Engineer: The target is a bacterial DUF5655 domain-containing protein: MIIHNSRPDPLGLLQQKQAKKIAELYEKFRDAILNLSDEIELKPTKLYIAFKLNKNIVDIEIQRKSLKIFLNAAWGTIDDSKGRTRNVSNVGHYGNGDYQIQVDNDNDLEYIMSLIKQVVKVKSNSV

The starting design is a 78-residue minibinder: MVKKLTEEEEIKLYSEYYKQLRAVAKEYGVDEDEIGTIFAKLVTLLRDERKMGKDYSLEEIFKMIVEFVEDKKKEMEQ

The two are predicted to dock like this:
Amino acid sequence: MIIHNSRPDPLGLLQQKQAKKIAELYEKFRDAILNLSDEIELKPTKLYIAFKLNKNIVDIEIQRKSLKIFLNAAWGTIDDSKGRTRNVSNVGHYGNGDYQIQVDNDNDLEYIMSLIKQVVKVKSNSV
Amino acid sequence: MVKKLTEEEEIKLYSEYYKQLRAVAKEYGVDEDEIGTIFAKLVTLLRDERKMGKDYSLEEIFKMIVEFVEDKKKEMEQ
């Protein structure tokens, strides 16, 4: 196995740039979510990264070219005026909750954070 | 406390991880699209863990690569 002593694989450089782009996108959402409260805990798993405020509120699944963001709320409890979410209540998925958002850039960060704030508010009002 | 990598050092390190991932994935029959997803997860995890002061040995990284590939293979079989 000595052929790996050659110079870096150009395809690997391309894949590394794509992976870094997605990691940076995730980090923007991670930081925004963590800024909502000092009490939010981040729990990485093999399938997704979970955010918990006592209970699970958001899961982020990393994909090659996108993020899947799951809002842990029952369908119908979040006001999604721009229609950015997909109803996944009847679909197999790894993240928790009935709402899925798929993103490949940060253009809608503020809007998506408005939806996440609704999940936090619902969870904080539950007794 | 973890030494911050230069851009050049990071590129070389992650290029080695990608080579190892491709080799393991090909052995397990995991296709190119899934290799990209696994690599994105690995890069994201390692960046987050280094920010929190964790540094992994090459042996630990290789074990993580194998685990991610094995888990993906099991998913494909379900």
């Amino acid at each position: 196995m000595i052929i790996h002593n050659s110079r870096p694989d150009p395809l690997g450089l391309l894949q590394q740039k794509q992976a870094k782009k997605i990691a940076e996108l995730y980090e923007k959402f991670r930081d925004a979510i963590l800024n909502l409260s000092d009490e939010i805990e981040l729990k990485p798993t093999k399938l997704y990264i979970a955010f918990k405020l006592n209970k699970n509120i958001v899961d982020i699944e990393i994909q090659r070219k996108s993020l899947k963001i799951f809002l842990n709320a029952a369908w119908g409890t979040i006001d999604d005026s721009k229609g950015r979410t997909r109803n996944v209540s009847n679909v197999g998925h790894y993240g928790n909750g009935d709402y899925q958002i798929q993103v490949d850039n940060d253009n809608d960060l503020e809007y998506i954070m408005s939806l996440i704030k609704q999940v936090v508010k619902v969870k904080s009002n539950s007794v | 406390m973890v030494k911050k990598l230069t851009e050049e050092e990071e590129i070389k390190l992650y290029s080695e991880y990608y080579k190892q991932l491709r080799a393991v994935a090909k052995e397990y029959g995991v296709d190119e699209d899934e290799i990209g997803t696994i690599f994105a997860k690995l890069v994201t995890l390692l960046r987050d863990e280094r920010k929190m002061g964790k540094d992994y040995s090459l042996e630990e990284i290789f074990k993580m690569i194998v685990e991610f590939v094995e888990d993906k293979k099991k998913e494909m079989e379900q």

How does it sit on the target?

Analyst: All structures and binding effects here are computed, not measured. The binder's second helix supplies most of the interface. Its F39, A40, V43 and T44 cover a patch that includes target A19, A23, Y26 and I62, while its D33, R47 and D48 form salt bridges with target R64, E27 and R30, respectively. The first helix lies against target G12, Q15 and Q16, and the third reaches target K46 and Y94.

Engineer: Would you expect the substitutions D33E and G36I together to help this binder engage the target?

Analyst: No, they should hinder engagement. In the second helix, the longer glutamate at 33 loses the salt bridge to target R64. Isoleucine fills in against target Q15 and R64, which glycine only grazes, and binder R22 loses its bridge to target D9. Lost charge pairing or added bulk could be responsible, but the two substitutions aren't separated. The starting design remains the incumbent, the best so far.

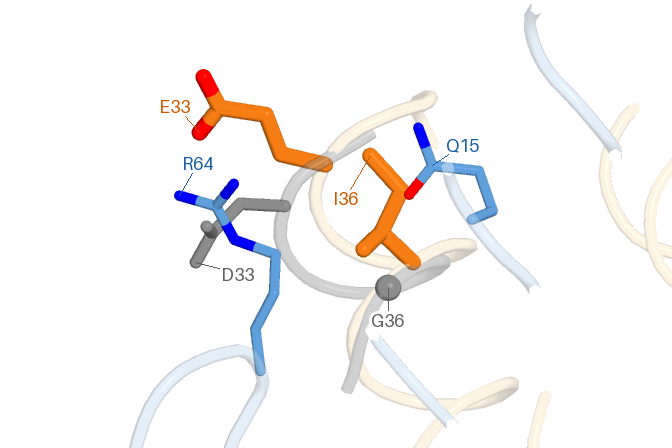
Binder G36I and D33E beside target Q15 and R64, with old side chains gray, new ones orange and target residues blue. Only one of the repeated predictions is pictured each time, with dashes for its possible hydrogen bonds; the text follows the consensus of the predictions, so the two can differ.

Engineer: Imagine a design that differs from the incumbent only by R47N. How would its affinity compare?

Analyst: Its predicted affinity is far lower, so it is dropped. Arginine reaches from the second helix to pair with target E27, despite the like charge of target K20 nearby. The short, neutral asparagine only brushes target A23 and E27. New bridges from binder K51 to target E27 and binder E10 to target K20 apparently cannot compensate, which suggests that reach and positive charge matter at 47 itself.

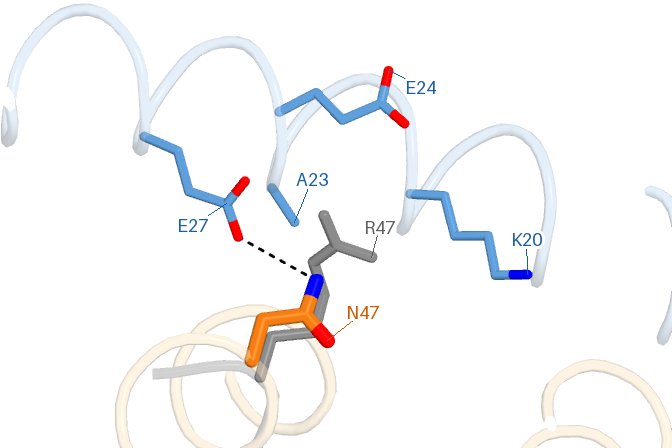
Binder R47N with target K20, A23, E24 and E27.

Engineer: For binding, is A40Q an upgrade or a downgrade?

Analyst: A large predicted downgrade, and alanine stays. Its methyl group sits against target A19 in the middle of the interface. With glutamine, the binder cannot be placed reliably, so there are no new contacts to interpret. A plausible reading is that the helices approach too closely here to admit a long polar side chain.

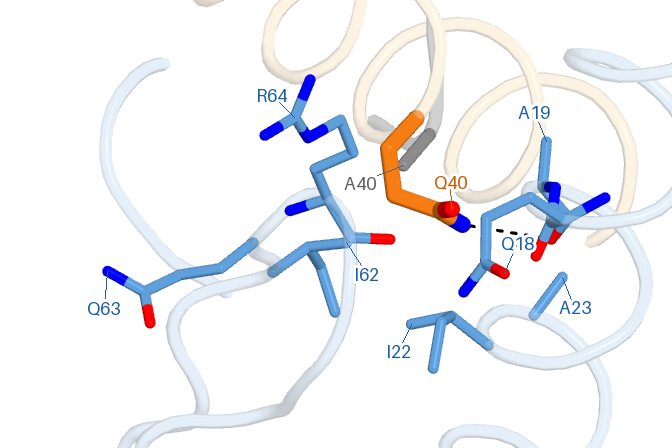
Binder A40Q among target residues including A19, I22, A23 and I62.

Engineer: Evaluate E10T: better binder, worse binder, or equivalent?

Analyst: Equivalent in the predictions, so it is not kept. This first-helix glutamate only skims target Q16 and K20, and threonine skims Q16 alone, so there seems little to lose. Elsewhere, binder S15 gains contact with target L11, while binder R22 lets go of target D9.

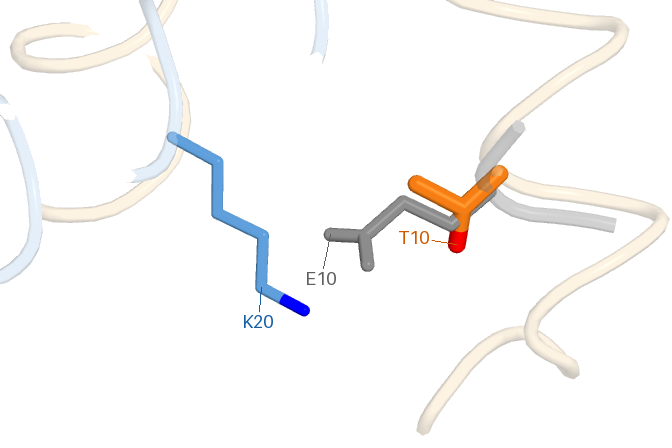
Binder E10T near target K20.

Engineer: Where does a design with E10L and E75K stand relative to the incumbent?

Analyst: Level in predicted binding, and neither is adopted. Leucine at 10 remains marginal to target Q16. In the third helix, lysine at 75 still rests on target Y94 but lacks the glutamate's hydrogen bond. That bond may matter little, or gains such as a bridge from binder K51 to target E27 may offset it.

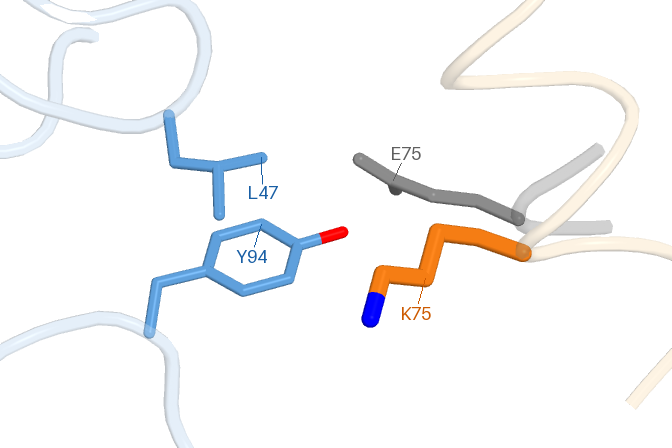
Binder E75K with target L47 and Y94.

Engineer: Should M76L help the binder engage?

Analyst: No, modelled engagement seems unaffected. Neither methionine nor leucine makes a lasting target contact from this end of the third helix, and the incumbent stands.

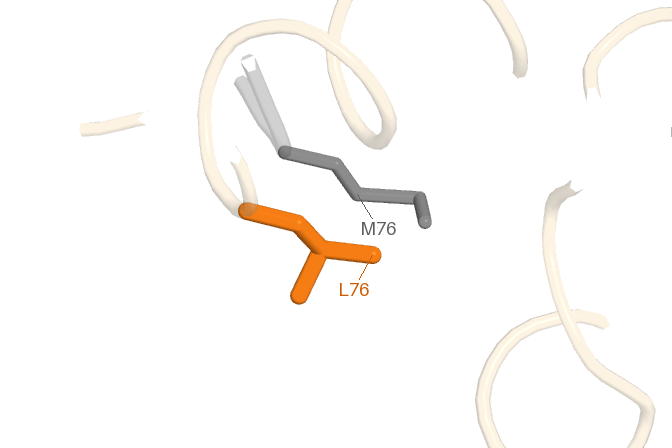
Binder M76L, with no target residue close enough to draw.

Engineer: Suppose the only change is I61V. How would affinity compare?

Analyst: It is predicted to be higher, and this design becomes the incumbent. Valine trims a carbon from a third-helix side chain that has no steady target contact before or after. Binder K51 now leans on target R30, and the bridge from binder R22 to target D9 disappears. The helices may settle together differently, but the contacts don't explain the gain.

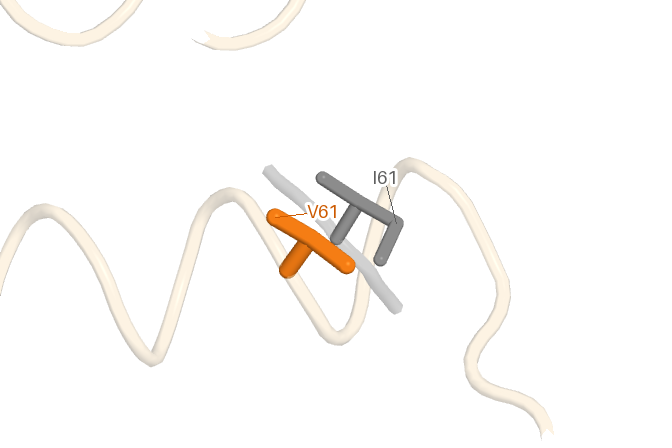
Binder I61V, with no target residue in drawing range.

Engineer: On that background, is V43F with L45W an upgrade or a downgrade?

Analyst: A predicted downgrade, so both are discarded. In the second helix, valine at 43 touches target A19, whereas phenylalanine spreads across Q16, A19, K20 and A23. Tryptophan at 45 meets target P44 just as leucine does, and binder E75 stops resting on target Y94. Wider contact need not mean a better fit: either ring may be too bulky.

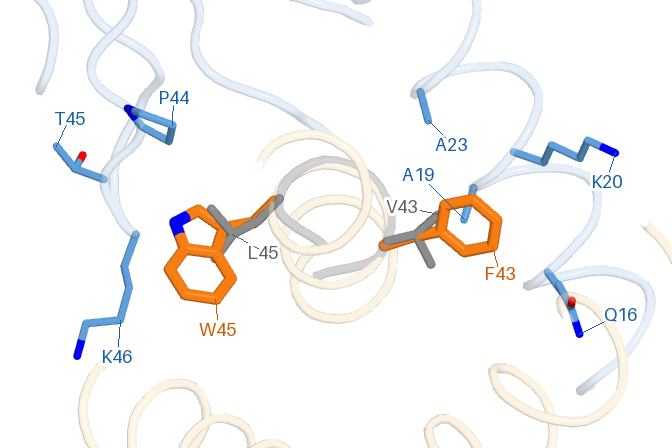
Binder V43F and L45W with target residues including Q16, A19, K20, A23 and P44.

Engineer: Is a design with T44I and D48E better, worse, or equivalent?

Analyst: Computed to be equivalent, which leaves the incumbent in place. Isoleucine at 44 meets the same target A23, Y26 and I62 as threonine. A turn along the helix, glutamate at 48 keeps the bridge to target R30 and reaches L42, but gives up aspartate's hydrogen bond and packing with target Y26. Both could be neutral, or they could cancel.

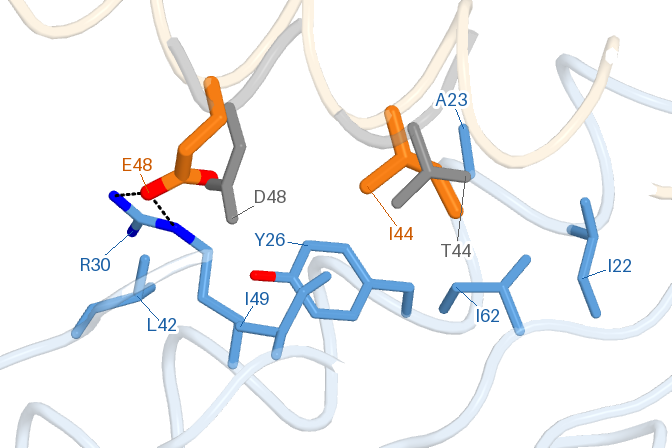
Binder T44I and D48E with target residues including A23, Y26, R30, L42 and I62.

Engineer: Where does E49Y stand against the incumbent?

Analyst: Level, by prediction, and it is set aside. Tyrosine lies against target P44, which the second-helix glutamate hardly reaches, and binder L45 picks up target I49. The extra nonpolar contact brings no evident benefit.

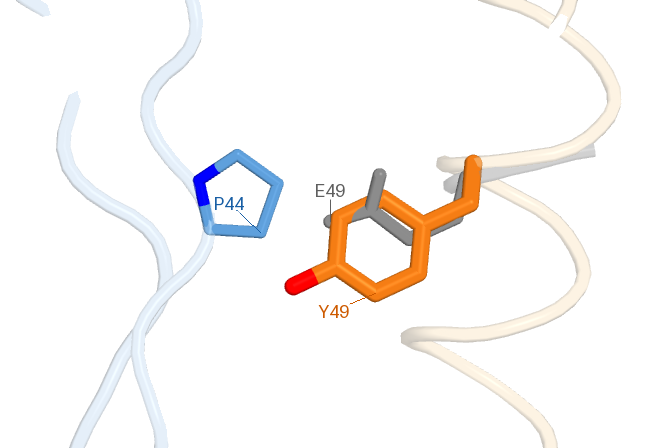
Binder E49Y beside target P44.

Engineer: Would you expect T44V to help?

Analyst: Yes, it is expected to help, and it joins I61V in the incumbent. Valine has threonine's branched shape with a methyl in place of the hydroxyl. It keeps target A23, Y26 and I62 and adds I49, while binder D48 gains target P44. This largely hydrophobic patch probably prefers a nonpolar group of that size. Isoleucine may be a little too large, though its pairing with D48E leaves that open.

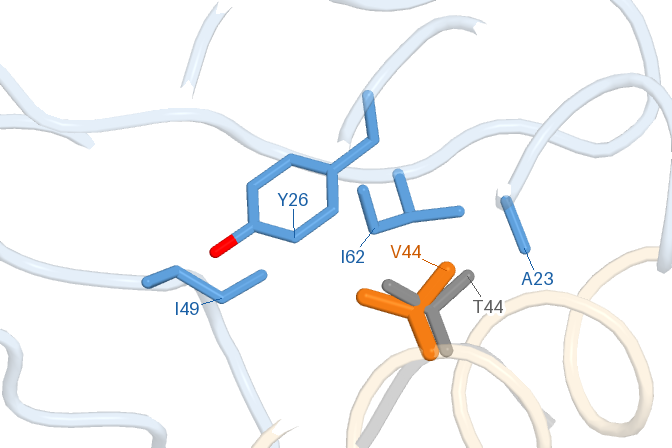
Binder T44V with target A23, Y26, I49 and I62.

Engineer: Imagine changing only E32D. What happens to affinity?

Analyst: Predicted affinity is roughly unchanged, so glutamate stays. The substitution shortens a second-helix side chain while keeping its charge, and neither version holds a steady target contact in this design.

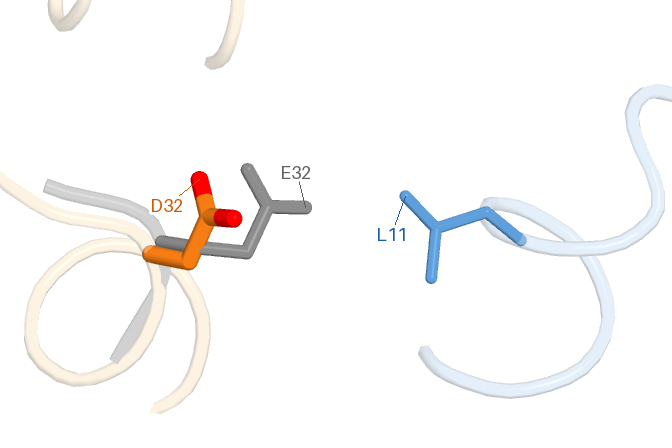
Binder E32D near target L11.

Engineer: Is D48H an upgrade or a downgrade?

Analyst: Neither; it is a sideways move in the predictions and is not kept. Aspartate hydrogen-bonds to target Y26, bridges to R30 and nestles against Y26, L42 and P44. Histidine merely grazes target R30 and L42. Binder T37 gains a hydrogen bond to the backbone of target R64, but other packing is lost too, so the contacts don't readily explain this tolerance.

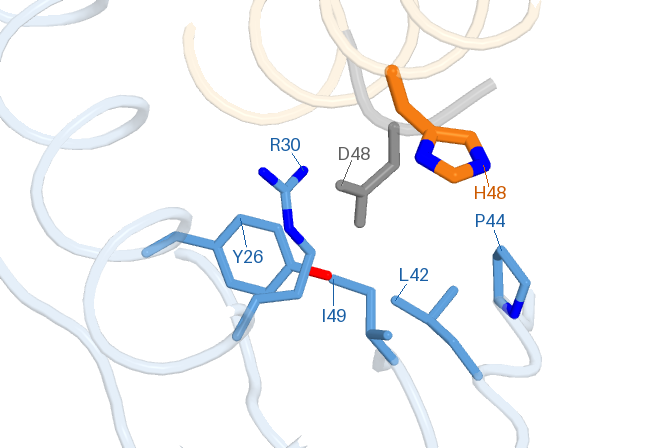
Binder D48H with target Y26, R30, L42, P44 and I49.

Engineer: Evaluate Y18N with V43I: better, worse, or equivalent?

Analyst: A better binder, as modelled, and both enter the incumbent. In the first helix, tyrosine at 18 lies against target G12 and Q15; asparagine keeps the G12 contact and hydrogen-bonds to Q15. Isoleucine at 43 stays on target A19, as valine does. Binder E10, R22 and E32 gain contacts with target K20, Q15 and L11, respectively, while binder S15 loses its hydrogen bond to target Q16. The smaller amide may let its neighbors approach, but neither substitution can be credited alone.

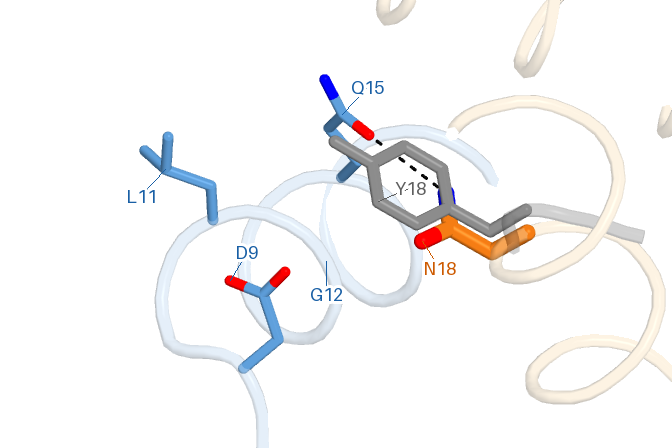
Binder Y18N with target D9, L11, G12 and Q15.

Engineer: Where does I11T stand relative to that design?

Analyst: Level in computed binding, so isoleucine remains. Binder I11 makes a backbone hydrogen bond with target Q16, whereas the smaller, polar threonine only brushes it. Binder A40 also loses its contact with target A19, with no apparent penalty.

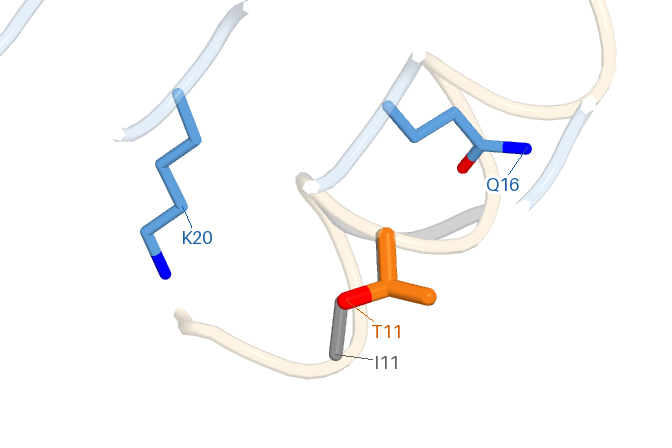
Binder I11T beside target Q16 and K20.

Engineer: Would T37D help the binder engage?

Analyst: No, predicted engagement looks unaffected, and it is not adopted. Threonine in the second helix lightly touches target I62, Q63 and R64. Aspartate pairs with the charge of target R64 and hydrogen-bonds to its backbone, while binder A40 slips from target A19. The cost of stripping water from a carboxylate may offset the new bonds.

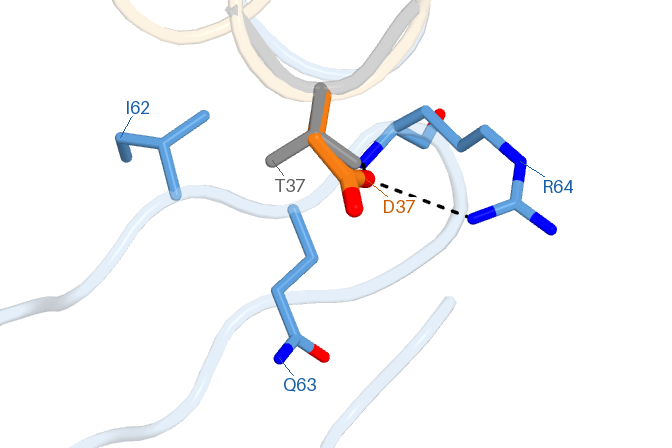
Binder T37D with target I62, Q63 and R64.

Engineer: If K72Y is the only difference, how does affinity compare?

Analyst: It is expected to be comparable, and the incumbent holds. Neither the charged lysine nor the aromatic tyrosine finds a lasting target partner from this third-helix position.

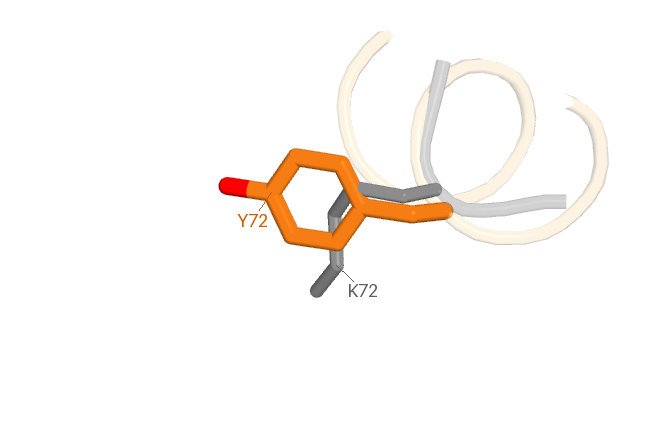
Binder K72Y, with no target residue near enough to show.

Engineer: Is S15T an upgrade or a downgrade?

Analyst: Neither, according to the predictions, so serine stays. Serine now scarcely reaches target Q16, and threonine restores the hydrogen bond. Together with I11T, this suggests that individual bonds from the first helix to that glutamine count for little.

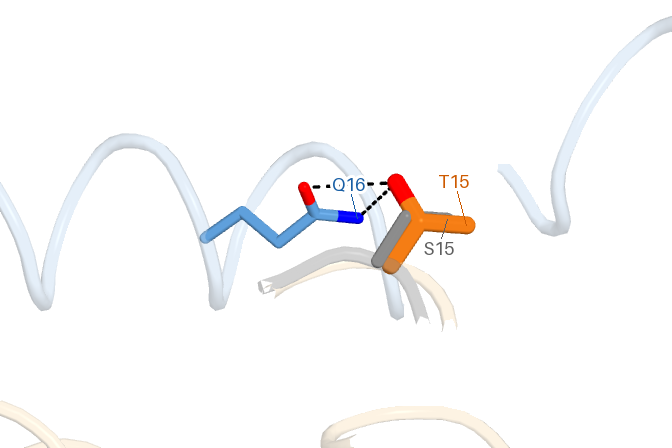
Binder S15T beside target Q16.

Engineer: Evaluate T37D combined with D71A: better, worse, or equivalent?

Analyst: Predicted to be worse, and it is rejected. Aspartate at 37 again bonds to target R64. In the third helix, alanine at 71 touches target K46 but cannot replace aspartate's salt bridge. Binder N18, R22 and E32 also lose contacts with target G12, D9 and Q15. Since T37D alone is neutral, D71A is the likely cause, at least in this combination.

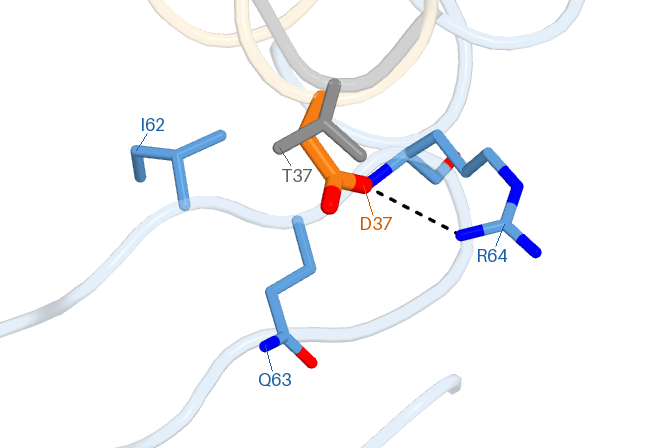
Binder T37D near target I62, Q63 and R64.

Engineer: Which design comes out best overall?

Analyst: The one carrying Y18N, V43I, T44V and I61V. It is predicted to bind far better than the start, with a confidently modelled interface. Its sequence is: MVKKLTEEEEIKLYSEYNKQLRAVAKEYGVDEDEIGTIFAKLIVLLRDERKMGKDYSLEEVFKMIVEFVEDKKKEMEQ

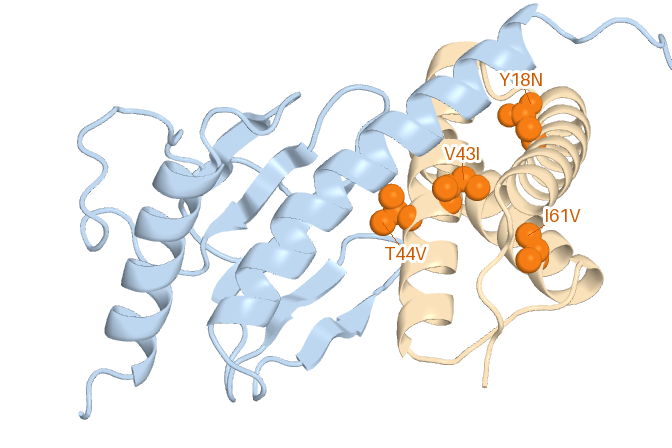
The whole final complex, with the target pale blue, the binder pale orange and the side chains that differ from the start as orange spheres.

Engineer: What does this target want from a binder?

Analyst: The predictions favor a closely fitting second helix with modest nonpolar side chains: alanine at 40 and valine or isoleucine at 43 against target A19, and valine at 44 against target A23, Y26, I49 and I62. Binder F39 lies alongside, though its importance is untested. Around that center, they favor arginine at 47 for target E27 and probably aspartate at 71 for target K46. Asparagine at 18, facing target Q15, is favored in company with isoleucine at 43, and valine is preferred at 61, away from the interface.

They argue against glutamine at 40, a short neutral residue at 47, large aromatics at 43 and 45 together, and D33E combined with G36I. Binder position 48 is more tolerant than its contacts suggest, and extra contacts from 15, 37 or 49 bring no predicted gain on their own.